# Shaping a nanobody against an IS110-like transposase domain

The target is an Actinomycetes protein containing an IS110-like transposase N-terminal domain, and the sequence here may be only one domain of it. The site lies mainly on two helical stretches.

Target: MIYRGCLHVPRMIVGVNTHKDEHVAVVVDKLGVRIGQRNLPTTNTGYVGLEHWASSLGEIDAFGVEGTGSYGAGLARFLRSQGHKVIEVNRPDRSARRRLGKSDAL

Starting nanobody: EVQLQASGGGLVQPGGSLRLSCAASGITSSILKMSWYRQAPGKQREVVATIYNMGLTGYQDSVEGRFTISRDMAKNTVYLQMNSLKPEDTAVYFCNARVRLREAEDYWGQGTQVTVSS

Predicted complex (target, then binder):
Amino acid sequence: MIYRGCLHVPRMIVGVNTHKDEHVAVVVDKLGVRIGQRNLPTTNTGYVGLEHWASSLGEIDAFGVEGTGSYGAGLARFLRSQGHKVIEVNRPDRSARRRLGKSDAL
Amino acid sequence: EVQLQASGGGLVQPGGSLRLSCAASGITSSILKMSWYRQAPGKQREVVATIYNMGLTGYQDSVEGRFTISRDMAKNTVYLQMNSLKPEDTAVYFCNARVRLREAEDYWGQGTQVTVSS
């Protein structure tokens, strides 16, 4: 069977609020509707789990990661190594749609 | 050019096991990860299991503990061992590789049908 792709695979942005011991990921579609949320540990195993979990919900356009120079540095480095677009955001869980300011035009 | 050849599907009873194989050829660049996806009729394609270049693995919640992804580096082959199969696992299974060229690109194999039915 020729794979044509899912006709209704949602395109998504993943916002990640980062903390010392855990990261909180929120997945939104291009209309800003929240699709899911998950907490994952701030470890390599947690980064893999976050990327895999988010990918299971649809196609990811970008990750908006808080603190890419601090608590989010490990996650950002991992996601970029996997070929994802990573955008630094201030408070992704508080203002996920607003952090994409320009992305509302998606 | 990267080519992926998936095999191992079939008809099996609930509780049974199957092992899917995905052989990669034409590799001239870094493979970042390899994944198994599945798509049931009328449903969205979903990632089932992934093995990353550094050896870590990830699983969809519904298959964790039942499915195991592994890699034979000498054969450039990735496997999905599927145990305790349920009717809900019925789908076409696809192999995917994400490869670092100038940008990261995805390559897909042909699907292999898995049917779990009594």

Both chains are numbered sequentially, without an antibody scheme. One target stretch presents V48, E51 and H52, and the other presents F78 and Q82. All structures and binding outcomes here come from computation rather than measurement. Each design modifies the best so far, called the working design.

## L32F

Binder L32 in CDR1 rests against target Q82, so what does an aromatic ring do here? The design is predicted to bind worse. F32 still meets Q82, leaving the decline unexplained by contacts.

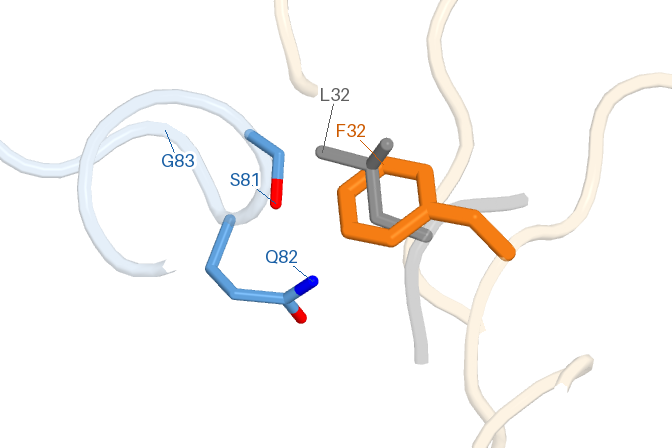
L32F beside target S81, Q82 and G83, with the old side chain gray, the new one orange and target residues blue. Here and below, any dashes link polar atoms that lie close in one sampled model; a bond that most other predictions lack is treated as absent in the text.

## Y52W/Y59E

In CDR2, Y52 contacts target V48, F78 and Q82 and hydrogen-bonds to E51, while binder Y59 grazes target H52. What follows from replacing both tyrosines? The modelled interface deteriorates. W52 keeps the hydrogen bond but trades target Q82 for H52. Either its bulk or the new charge could be responsible.

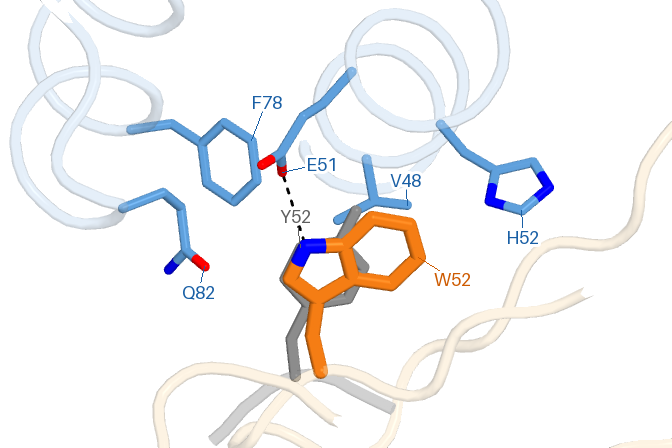
Y52W among target V48, E51, H52, F78 and Q82.

## L32Y/Y52N

Binder L32 and Y52 share target Q82, so can one grow while the other shrinks? The calculation strongly disfavors this and finds no reliable bound arrangement. Losing the broad contact of Y52 is a plausible cause.

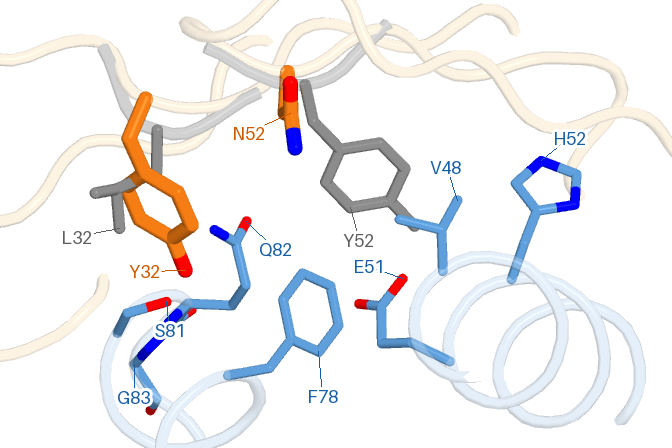
L32Y/Y52N laid onto the working design's pose, near target V48, E51, F78 and Q82.

## A104V

CDR3 residue A104 only brushes target Q82 and G83. How does valine fare? The modelled interface improves, and this becomes the working design. V104 sits against G83, probably filling space beside a residue that has no side chain.

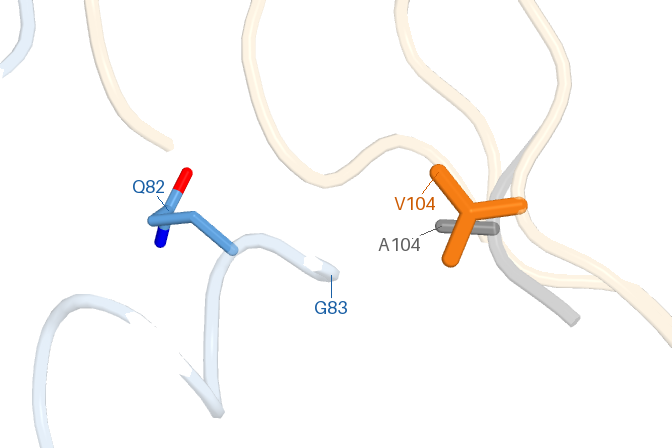
A104V beside target Q82 and G83.

## M34V/M54N/D106N

Binder M54 skims target F78 and Q82, while binder M34 and D106 make no lasting contact. Do such positions matter? The trio is predicted to be beneficial and is carried forward. N54 still skims F78, and the other two stay out of contact. Binder Y52 and R98 gain hydrogen bonds to the target backbone at H52 and G83, respectively, while binder V47 leaves target S55. The nanobody may settle differently, but no single substitution can be credited.

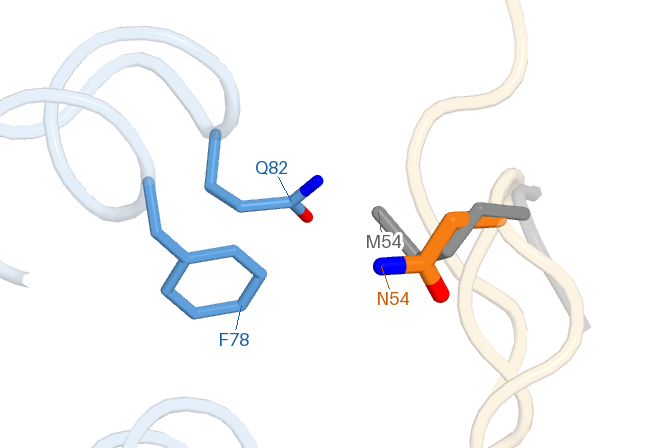
M54N beside target F78 and Q82.

## Y52Q/N54I/Y107A

Binder Y52 spans both helical stretches, N54 grazes target F78, and binder Y107 has no steady partner. What if all three change? Predicted binding is far worse, with no dependable placement on the target. Glutamine can form hydrogen bonds but probably cannot replace the ring's packing.

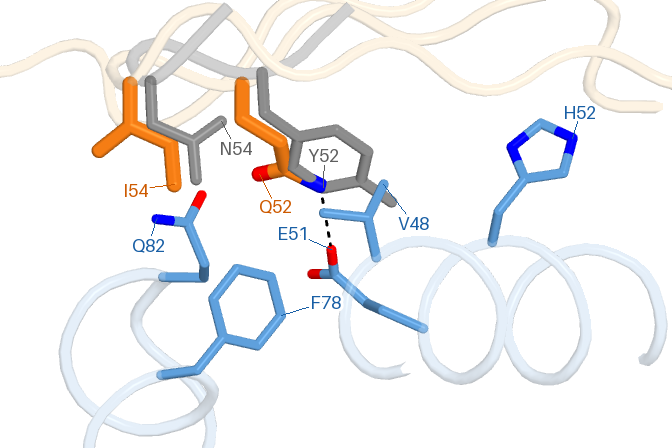
Y52Q/N54I near target V48, E51, H52, F78 and Q82.

## G58A/E105V

Binder G58 scarcely reaches target H52, and binder E105 has no stable contact. What comes of adding a methyl group and removing a charge? The calculation favors the pair, which joins the working design. A58 now lies against H52, while V105 remains unengaged. The added packing may help, though it is not tested alone, and binder Q44, Q60 and R98 each lose a hydrogen bond.

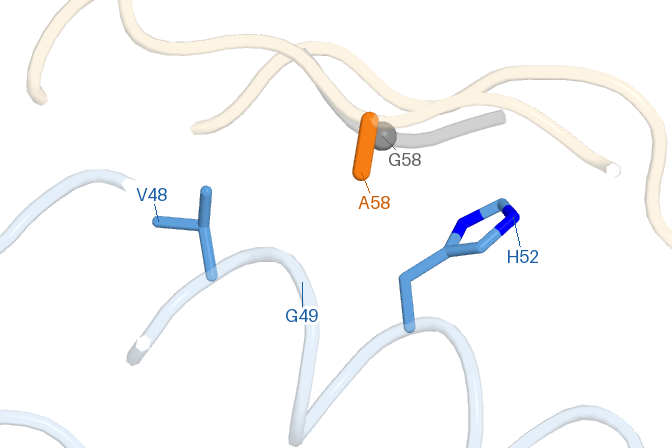
G58A beside target V48, G49 and H52.

## R100Y

In CDR3, R100 hydrogen-bonds to the backbone of target R80. Can tyrosine stand in? The substitution is predicted to be neutral and is not kept. Y100 finds no lasting partner, suggesting that the bond contributes little.

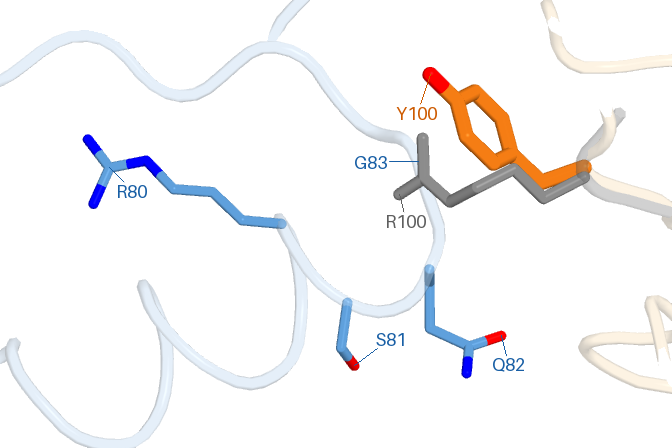
R100Y near target R80, S81, Q82 and G83.

## R100L

And if leucine replaces that same arginine, bonded to target R80? The modelled interface is about as good, so the working design stays. L100 also makes no steady contact, consistent with a tolerant edge position.

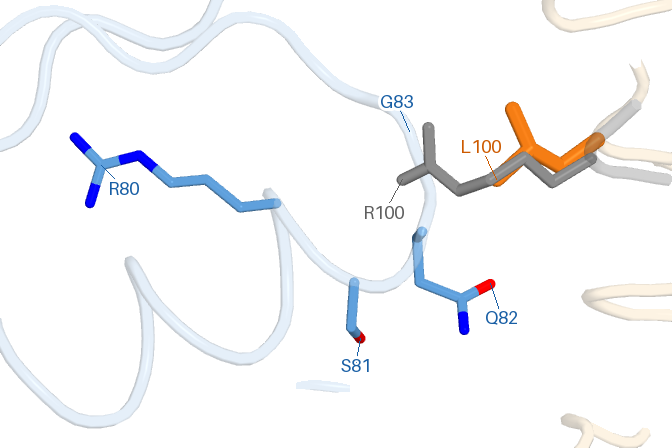
R100L near target R80, S81, Q82 and G83.

## L32N/Y52V

What if binder L32, against target Q82, turns polar while Y52, between target V48 and F78, becomes valine? The pair is predicted to be highly deleterious. N32 hydrogen-bonds to the backbone of target S81 and binder R100 meets target G83, but V52 retains only V48, and binder N53 loses its bond to Q82. Valine seems too short to bridge the site.

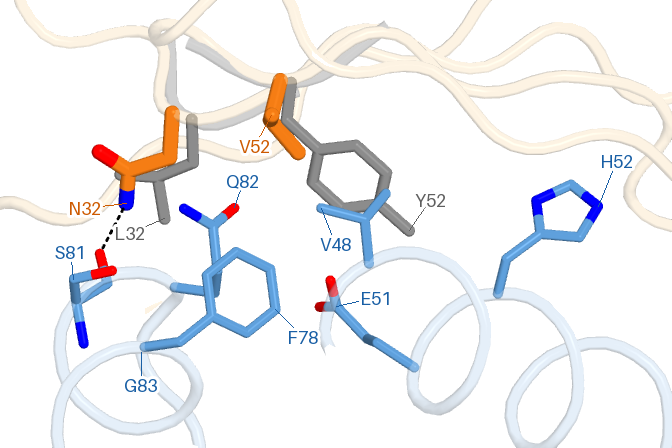
L32N/Y52V near target V48, E51, F78, S81 and Q82.

## N53S/A58F

Binder N53 hydrogen-bonds to target Q82, and binder A58 meets target H52. How do serine and phenylalanine compare? The modelled interface deteriorates sharply. F58 reaches target V48, G49 and H52, but S53 loses contact, binder L56 leaves target N44, and binder D61 loses its salt bridge to target R38. The ring may wedge the surfaces apart.

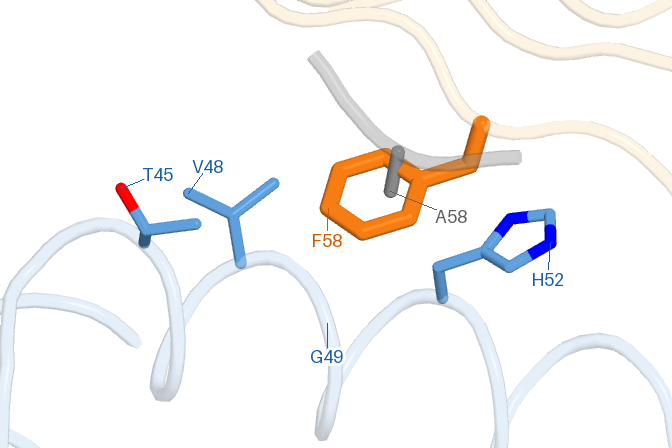
A58F beside target T45, V48, G49 and H52.

## L56Y/A58I

Binder L56 lies against target N44 and V48, near A58 on target H52. What happens when both binder residues grow? The design is predicted to bind much worse. I58 adds V48, but Y56 loses N44, and the hydrogen bonds from binder Y52 to the target backbone and from N53 to target Q82 disappear. Extra bulk may displace CDR2.

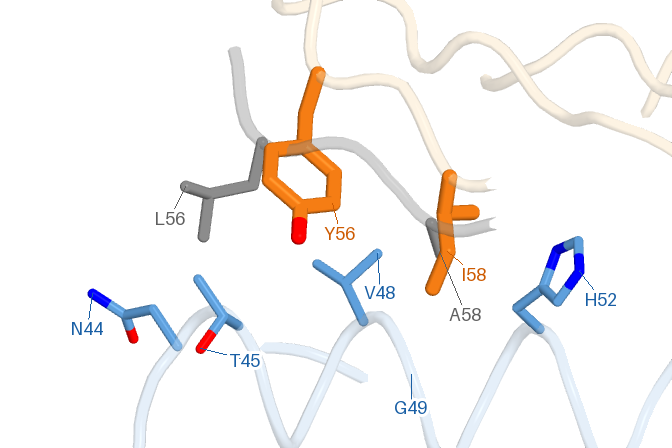
L56Y/A58I beside target N44, V48 and H52.

## K33T/R98L/R100A

Binder K33 forms a salt bridge with target E51, while binder R98 and R100 bond to the target backbone at Q82 and R80. What does removing these positive charges do? It is heavily disfavored, and the calculation yields no trustworthy complex. Since R100 tolerates other replacements, K33 and R98 are the likelier losses.

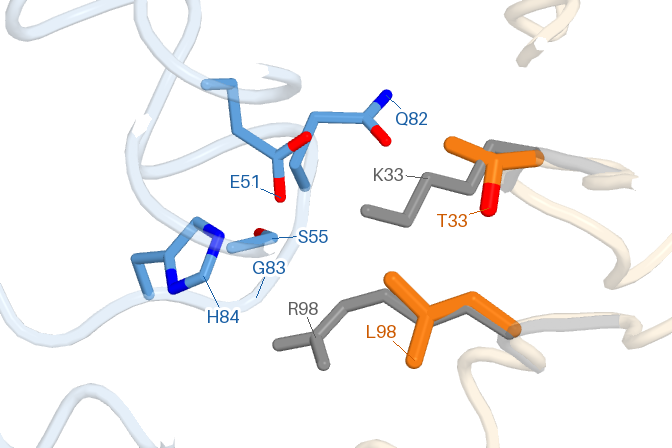
K33T/R98L laid onto the working design's pose, near target E51, S55, Q82 and G83.

## L56I/R100Q/V104I

Binder L56 touches target N44 and V48, R100 bonds to target R80, and V104 now only brushes target G83. How do two isoleucines and a glutamine fit? Predicted binding falls steeply. I104 presses on G83, but I56 loses N44 and Q100 has no steady partner. Binder Y52 loses its bonds to the target backbone, and N53 its bond to target Q82. Branching nearer the backbone at binder position 56 may shift CDR2.

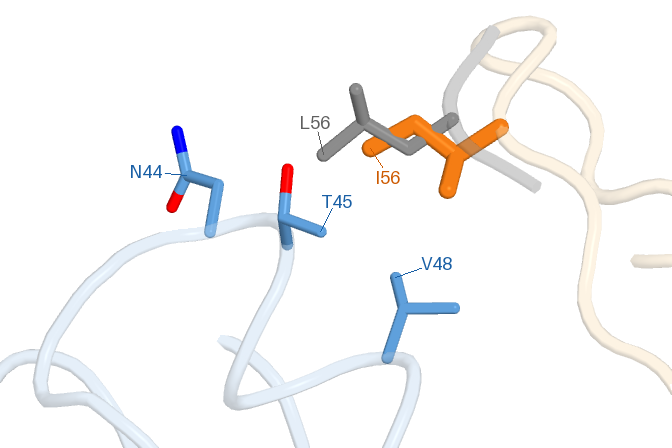
L56I beside target N44, T45 and V48.

## L56F/A58I

Can phenylalanine cover target N44 and V48 as L56 does, while isoleucine replaces A58 against target H52? The calculation strongly disfavors the combination. Those contacts survive, I58 adds V48, and binder R98 gains a bond to target G83. However, binder Y52 loses its bond to H52 and binder D61 its salt bridge, again suggesting crowding.

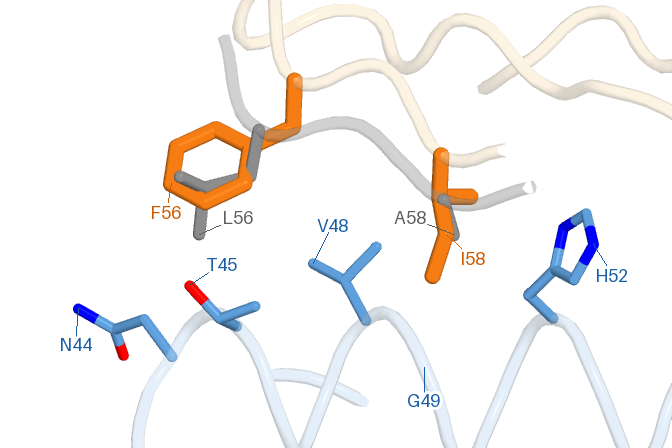
L56F/A58I beside target N44, V48, G49 and H52.

## N54D

Binder N54 lightly touches target V48 and F78. What does similarly shaped aspartate do? It is predicted to be severely deleterious. D54 makes no steady contact, but so small a loss hardly explains the result. A negative charge may be costly beside this hydrophobic patch and target E51.

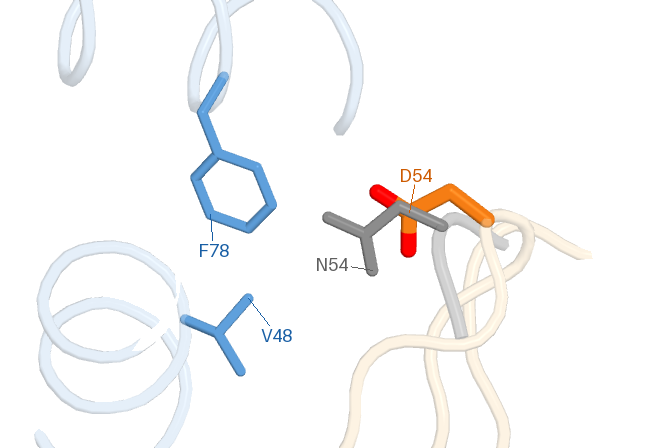
N54D beside target V48 and F78.

## N54K/R98W/R100N

Suppose binder N54, skimming target V48 and F78, turns positive while the arginines bonded to target Q82 and R80 are replaced: what then? The modelled interface deteriorates greatly. None of the new residues holds a contact, and binder Y52 and N53 each lose a hydrogen bond. Losing R98 may matter, but its effect cannot be separated from the others.

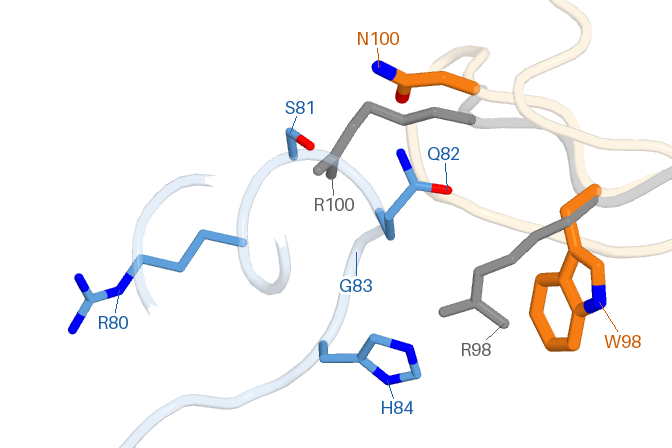
R98W/R100N near target R80, Q82, G83 and H84.

## L56E

How does glutamate serve where binder L56 meets target N44 and V48? The design is predicted to bind far worse. E56 keeps only V48, although binder K33 gains a hydrogen bond to target S55, and binder R98 gains bonds to target G83 and H84. Placing a charge against valine probably costs more than these repay.

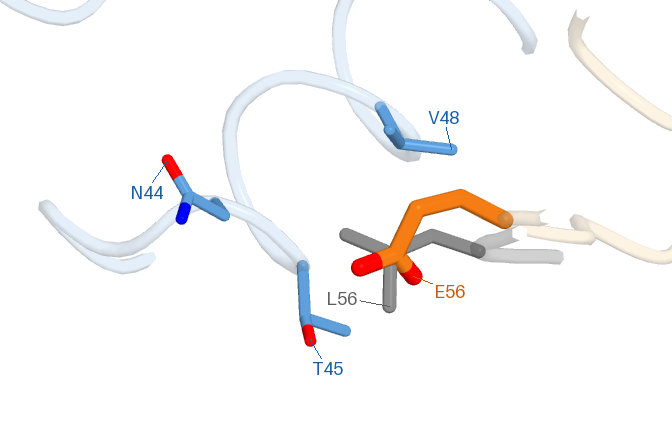
L56E beside target N44, T45 and V48.

## M34V/M54N/G58A/A104V/E105V/D106N

The best design carries these six substitutions and is predicted to bind far better than the start, with a confidently modelled interface.

Final nanobody: EVQLQASGGGLVQPGGSLRLSCAASGITSSILKVSWYRQAPGKQREVVATIYNNGLTAYQDSVEGRFTISRDMAKNTVYLQMNSLKPEDTAVYFCNARVRLREVVNYWGQGTQVTVSS

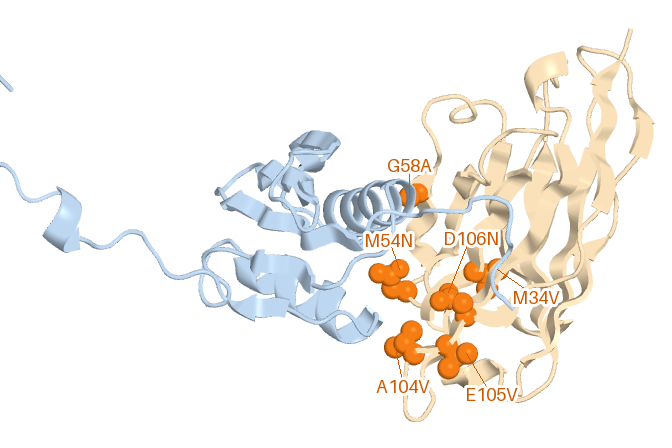
The final complex, with the target pale blue, the binder pale orange and side chains that differ from the start as orange spheres.

## What does this target want?

The predictions favor tyrosine at binder position 52, where one side chain covers target V48, F78 and Q82 and hydrogen-bonds to E51. Around it, they favor leucines at 32 and 56, a small alanine at 58 against target H52, and valine at 104 near target G83.

The favored design also keeps salt bridges from binder K33 and D61 to target E51 and R38, and hydrogen bonds from binder N53 and R98 to target Q82, though none is tested alone. Binder position 100 appears tolerant.

The calculations argue against acidic residues at binder positions 54 and 56. On the less direct evidence of combined substitutions, they also argue against replacing Y52 or adding bulk at 56 and 58, where a new local contact can come at the expense of polar contacts elsewhere.